# Minibinder substitutions against a phage terminase small subunit

The target is a P27 family phage terminase small subunit from Vibrionaceae.

Target sequence: MSQITLSVLLSEKEYKKFLYFKDIIELERELHPTDFDCLAMMITQMSIYEDARKSIQNDGAIIYSTSKYGQQIPKANPSNEVASKANTAIKGYLEQLLLTPKAKAAINKAMSEKPEEEEDPLTIALKQRASRKLN

Starting binder sequence: SEEEELERESRFYDRMMRELEKENKLPEGIAEFFRERVERASLKTKKEWYPLLKDFFEDLKEEIEEEKKENQ

Predicted starting complex, target first:
Amino acid sequence: MSQITLSVLLSEKEYKKFLYFKDIIELERELHPTDFDCLAMMITQMSIYEDARKSIQNDGAIIYSTSKYGQQIPKANPSNEVASKANTAIKGYLEQLLLTPKAKAAINKAMSEKPEEEEDPLTIALKQRASRKLN
Amino acid sequence: SEEEELERESRFYDRMMRELEKENKLPEGIAEFFRERVERASLKTKKEWYPLLKDFFEDLKEEIEEEKKENQ
Repeated sequence: MSQITLSVLLSEKEYKKFLYFKDIIELERELHPTDFDCLAMMITQMSIYEDARKSIQNDGAIIYSTSKYGQQIPKANPSNEVASKANTAIKGYLEQLLLTPKAKAAINKAMSEKPEEEEDPLTIALKQRASRKLN
Repeated sequence: SEEEELERESRFYDRMMRELEKENKLPEGIAEFFRERVERASLKTKKEWYPLLKDFFEDLKEEIEEEKKENQ
């Protein structure tokens, strides 16, 4: 049985969601092991978002403390910011996961001359033991 | 026809997504991701997508139902 190795620990419910998203994204592009950690981190942010929203439902968006003089002091539930940051993180992970293989290859080519280009020649660079031209 | 069936599925899943958003099961980024993919997907891809989305959304609805029982 092939196992997916993650550096992030997922609960049983989170792992199930991870597998759903993996299958959904793989309908359009191939995922590699480095993508799995990104996806797992996104799944944890979904859990954080849900927990933050439950805190708001249970405690309200405004919470109160009592001053030493007996006054009620309002402040925003910290979970409002937690939920907002989780949404932002999820969008960032999705953008990373949605990069097409072609876009990734173009970026890689611009930064270096991939020997292989996979089929190429490029091997070239790699097997440049002079194999090719340039040298 | 297959196109009519897919249109019905698309409307059904859009409704389900709105319900799940209201229950905090689909953060904004996730909901936008699904909407964009359903809109841009080819007919073949939609046929593969909808069974997976159905299973996923049904599991999320079961989570909601379990949470409601725990809160009663």

All structures and binding effects here are model predictions, not experimental findings.

## Design 1

The binder bearing R37->Q is predicted to engage the target far less tightly than the parent sequence does. R37, in binder helix 2, forms a salt bridge with target E28. Glutamine is shorter and uncharged, and the variant cannot be placed reliably, suggesting that this charge pair helps anchor the binder.

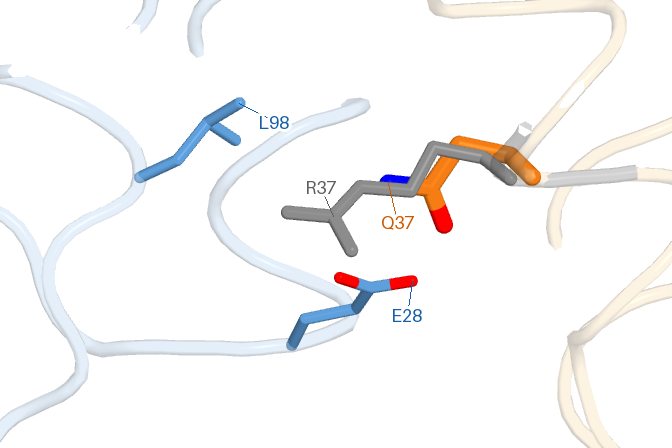
R37->Q overlaid on the parent pose near target E28 and L98, with the old side chain gray, the new one orange and target residues blue. Here and below, any dashes link polar atoms that lie close in one sampled model; the text counts only contacts that most of the models share.

## Design 2

With T45->R, predicted affinity falls sharply relative to the parent sequence. Binder T45 only grazes target E28. Arginine could in principle pair with that acid, but no dependable binding mode emerges. It may crowd the site already served by binder R37.

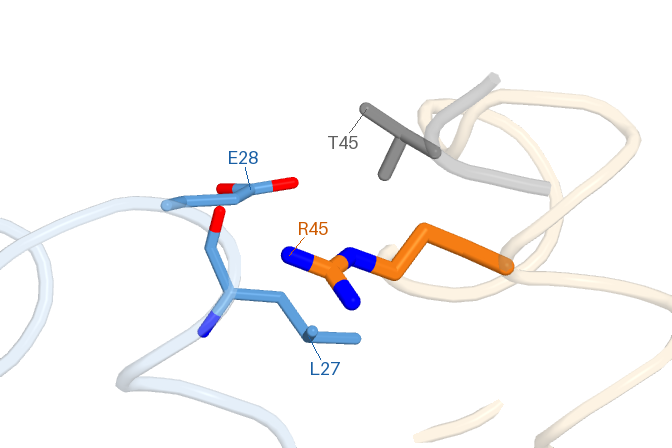
T45->R overlaid on the parent pose near target L27 and E28.

## Design 3

Think of N24->D, E32->D, F56->L and E67->A together as a large downgrade to predicted binding. In the binder's loop, D24 trades a hydrogen bond to target R53 for a salt bridge, while D32 makes no lasting contact. In helix 3, L56 keeps target Y20 and F21 but loses K17, and A67 gives up both a salt bridge to target K54 and an unfavorable approach to E50.

The binder shifts, and its P27 leaves target M46. The new salt bridge evidently cannot offset the losses, though no substitution can be singled out.

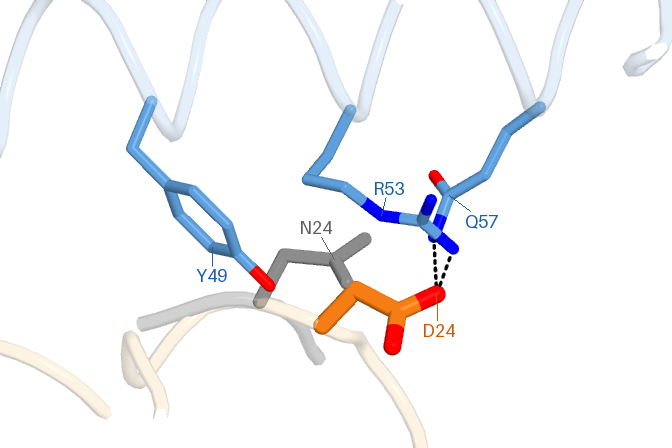
N24->D with target Y49, R53 and Q57.

## Design 4

The binder bearing I30->V is predicted to hold the target more tightly than the parent sequence does. In helix 2, I30 touches target F21, M42, M46, I90 and L94. Valine retains only F21 and M46, while binder N24 gains contact with target E50. A smaller hydrophobic side chain may let the binder settle more comfortably into this patch. V30 is carried forward.

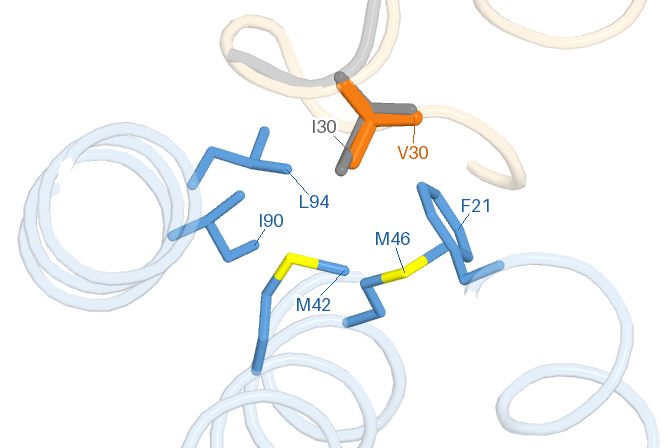
I30->V with target F21, M42, M46, I90 and L94.

## Design 5

For K25->E, V30->A, R37->K and F56->L together, computed affinity drops far below that of the parent sequence. The binding mode is uncertain, so only the old contacts offer clues. Binder K25 pairs with target E50, which glutamate would repel. A30 and L56 offer less hydrophobic surface to target F21, and K37 keeps its charge but may not reproduce arginine's pairing with target E28. Any of these could contribute.

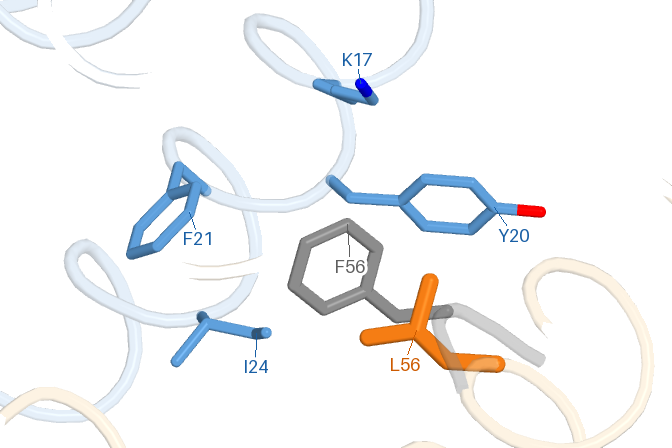
F56->L overlaid on the parent pose near target K17, Y20, F21 and I24.

## Design 6

Taken together, E28->D, G29->I and E63->Y are a major setback for predicted binding. In the parent sequence, binder E28 forms a backbone hydrogen bond with target N87 and a salt bridge with K91, and binder E63 pairs with target K17. Binder G29 lies close to target N87, I90, K91 and L94, where isoleucine may be too bulky. With no trustworthy placement for the variant, crowding and lost charge pairs remain possibilities only.

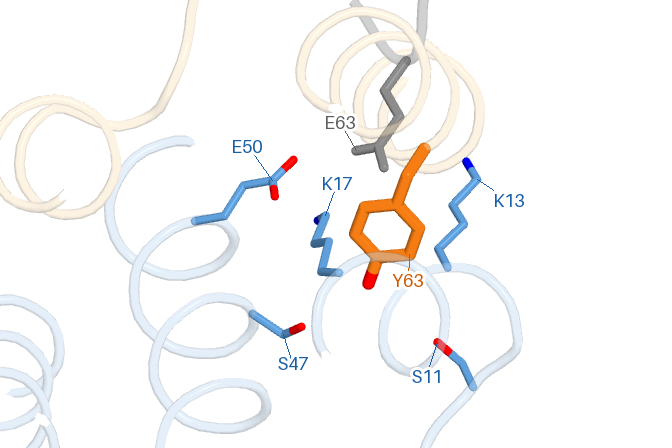
E63->Y overlaid on the parent pose near target S11, K13, K17, S47 and E50.

## Design 7

The binder carrying Y13->L, E28->P and K61->M is expected to bind more tightly than the parent sequence. Binder positions 13 and 61 make no persistent target contact before or after. P28 gives up the salt bridge to target K91 and rests against Y49 and N87, while the backbone hydrogen bond to N87 passes to binder G29. Proline may steady the start of helix 2, although the other substitutions could help through the fold. All three are kept.

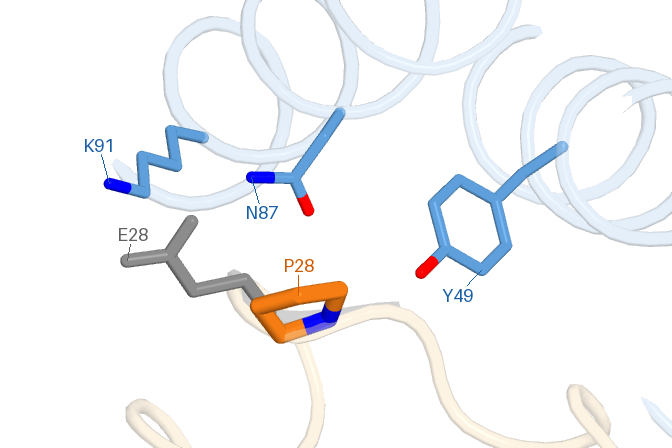
E28->P with target Y49, N87 and K91.

## Design 8

With L26->W, P28->H and F56->V, modelled affinity is much lower than that of the parent sequence. Binder L26 only brushes target M46, whereas tryptophan reaches both M46 and F21. However, H28 loses target Y49 and N87, and V56 touches Y20 and I24 but no longer K17 or F21. These losses plausibly outweigh the added loop contacts, or the tryptophan itself may fit poorly.

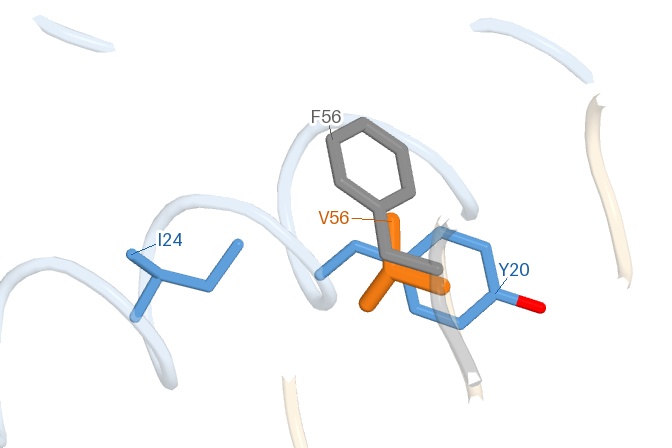
F56->V with target Y20 and I24, the old binder overlaid on the new pose.

## Design 9

The combination K22->Y, N24->A and F34->S amounts to a large downgrade in predicted binding. Binder K22 scarcely reaches target Q57, but N24 hydrogen bonds to R53 and Q57, and F34 covers target F21 and I24. Alanine cannot make side-chain hydrogen bonds, and serine would leave that hydrophobic surface poorly covered. The variant finds no reliable position, so the cause stays unresolved.

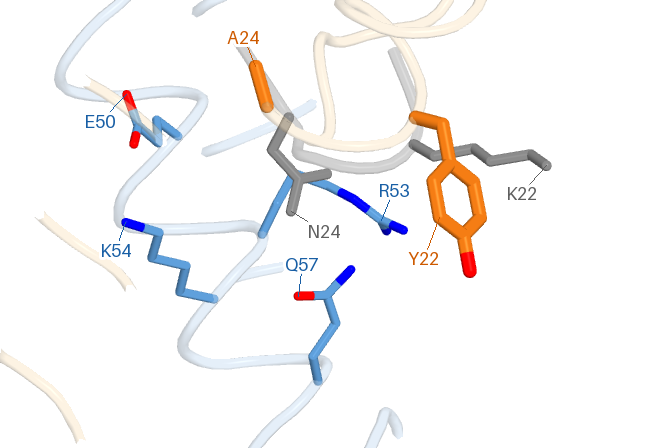
N24->A and K22->Y overlaid on the parent pose near target E50, R53, K54 and Q57.

## Design 10

The binder bearing G29->A, E48->A, W49->L and D55->S is predicted to grip the target more firmly than the parent sequence does. A29 keeps the backbone hydrogen bond to target N87 and adds contact with I90 and K91. In helix 3, A48 still meets target L27, and L49 still meets I24 and L27, though tryptophan's hydrogen bond to target E28 is gone. S55 adds hydrogen bonds to target Y20.

Removing two acids near target D23 and E28 may also ease repulsion. Credit belongs to the group, and all four enter the parent sequence.

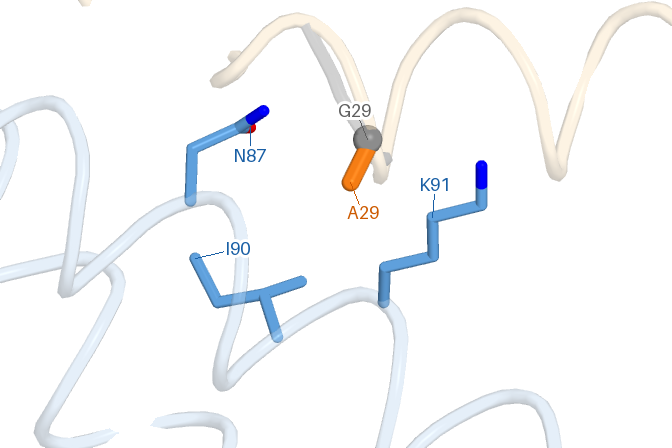
G29->A with target N87, I90 and K91.

## Design 11

With K25->L, P27->I, F34->H and D59->G, predicted affinity decreases relative to the parent sequence. Binder I27 preserves proline's contacts with target M46, Y49 and I90, and H34 exchanges target I24 for a hydrogen bond to Y20. L25 loses the salt bridge to target E50 and leans on R53, which binder N24 releases. G59 abandons both the K16 salt bridge and the Y20 hydrogen bond on the target. The lost polar pairs are a plausible cause.

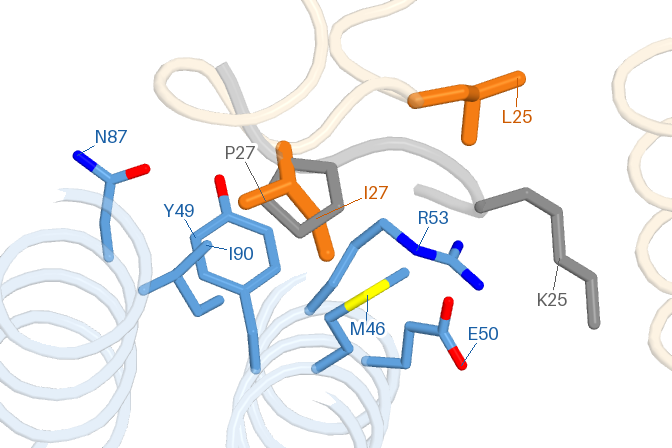
P27->I and K25->L with target M46, Y49, E50, R53, N87 and I90.

## Design 12

Think of F34->I, A48->F, L49->F and E63->W as roughly neutral for predicted binding. Binder I34 loses target F21 and I24, but neighboring F33 picks up I24. F48 hardly reaches target L27, and F49 keeps leucine's partners. W63 replaces a salt bridge to target K17 with contacts along K13, K16 and K17, while binder E66 pairs with K13. Gains and losses may cancel, and the parent sequence stands.

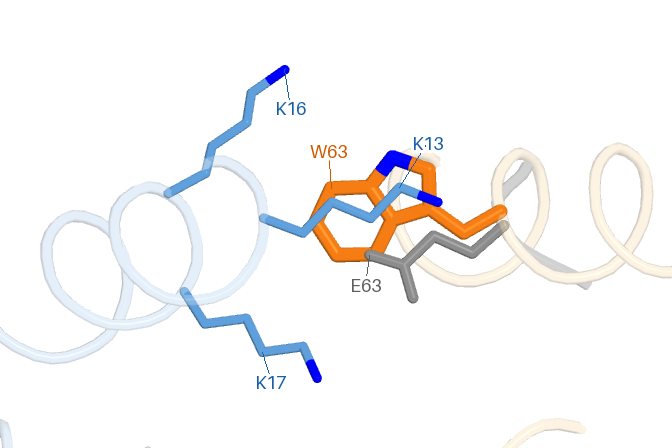
E63->W with target K13, K16 and K17.

## Design 13

The binder bearing S10->A, F12->E, N24->G and E67->D is predicted to bind about as tightly as the parent sequence. Binder positions 10 and 12 stay clear of the target, and D67 keeps the salt bridge to target K54. G24 loses the hydrogen bond to target R53, but the backbone of binder residues 21 to 23 now bonds to R53 and Q57. Glycine's flexibility may permit this compensation. None is kept.

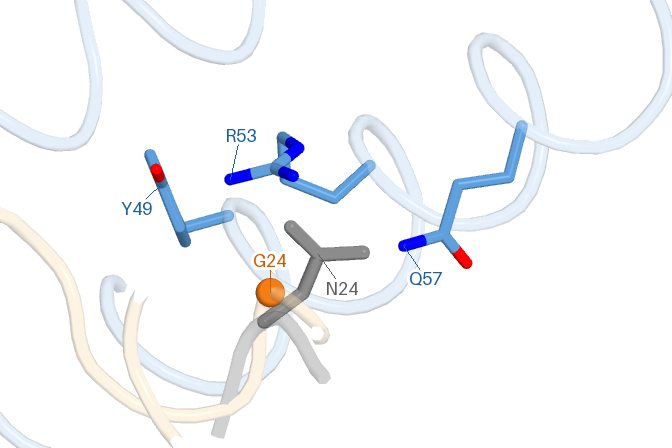
N24->G with target Y49, R53 and Q57.

## Design 14

With L52->A, computed affinity roughly matches that of the parent sequence. Binder L52 lies against target D23, I24 and L27, whereas alanine just skims I24. Binder L49 and S55 also lose contacts, while N24 and L60 gain target E50 and K17, respectively. Small adjustments may absorb the loss, and L52 stays.

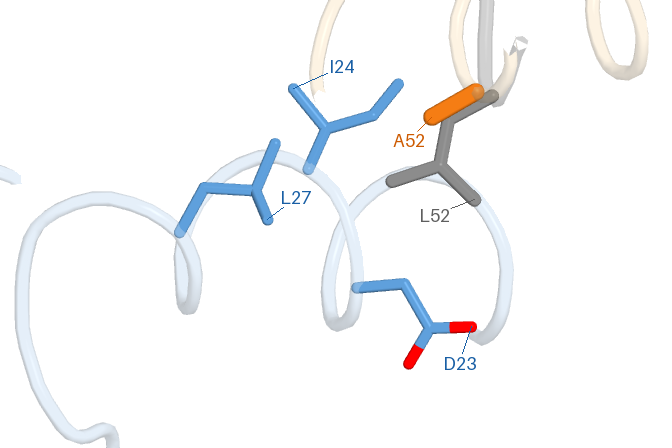
L52->A with target D23, I24 and L27.

## Design 15

S55->N is an essentially neutral substitution for predicted binding. Binder N55 still touches target Y20 and keeps the backbone hydrogen bond, but loses serine's additional hydrogen bond to it. That bond appears dispensable, and S55 remains.

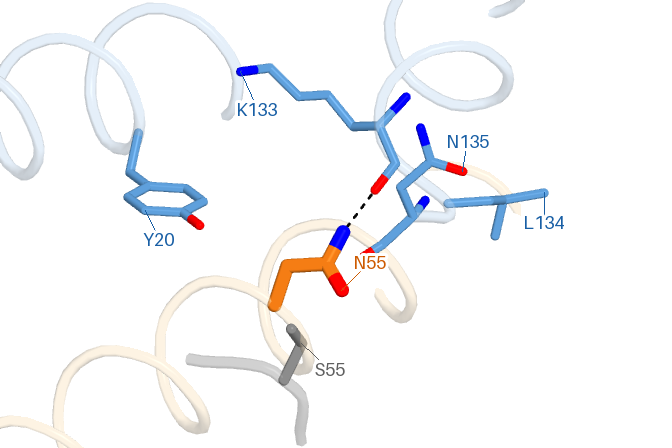
S55->N with target Y20, K133, L134 and N135.

## Design 16

The binder bearing L53->F is expected to engage the target about as tightly as the parent sequence does. In helix 3, L53 makes only glancing contact with target I24. Phenylalanine meets it more fully, but the added hydrophobic contact brings no evident benefit and is not kept.

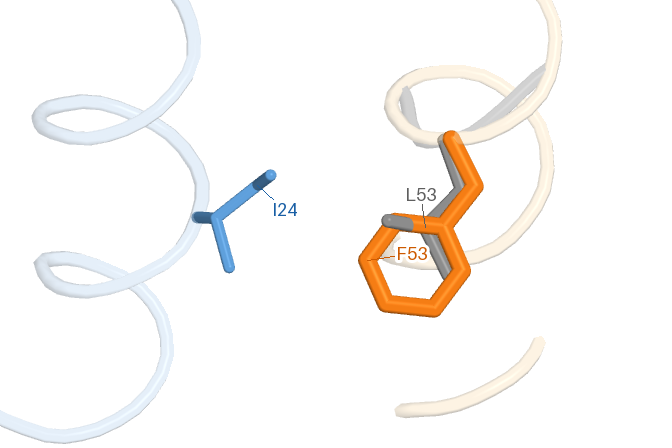
L53->F with target I24.

## What the predictions favor

The best sequence overall is design 10, with a confidently modelled interface and far stronger predicted binding than the starting binder. It carries Y13->L, E28->P, G29->A, I30->V, E48->A, W49->L, D55->S and K61->M.

Final binder sequence: SEEEELERESRFLDRMMRELEKENKLPPAVAEFFRERVERASLKTKKALYPLLKSFFEDLMEEIEEEKKENQ

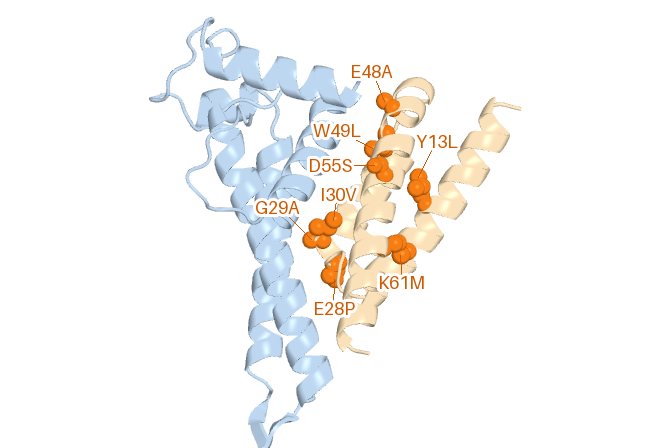
The final complex, with the target pale blue, the binder pale orange and side chains that differ from the start as orange spheres.

The predictions favor compact nonpolar residues at binder positions 27 to 30, facing target F21, M46, Y49, N87 and I90, with a backbone hydrogen bond to N87. Only valine at 30 is supported by an isolated improvement. Binder F33, F34, L49 and F56 cover the hydrophobic surface around target Y20, F21, I24, L27 and L94. Every design replacing F56 fares far worse, though always with other substitutions present.

Around this core, the models favor complementary charges: above all binder R37 against target E28, and less certainly binder K25 and D59 against target E50 and K16. Binder positions 52, 53 and 55 tolerate the substitutions tried, without gain. The clearest things to avoid are glutamine at binder position 37 and arginine at 45, and added bulk or extra contacts alone do not assure better predicted binding.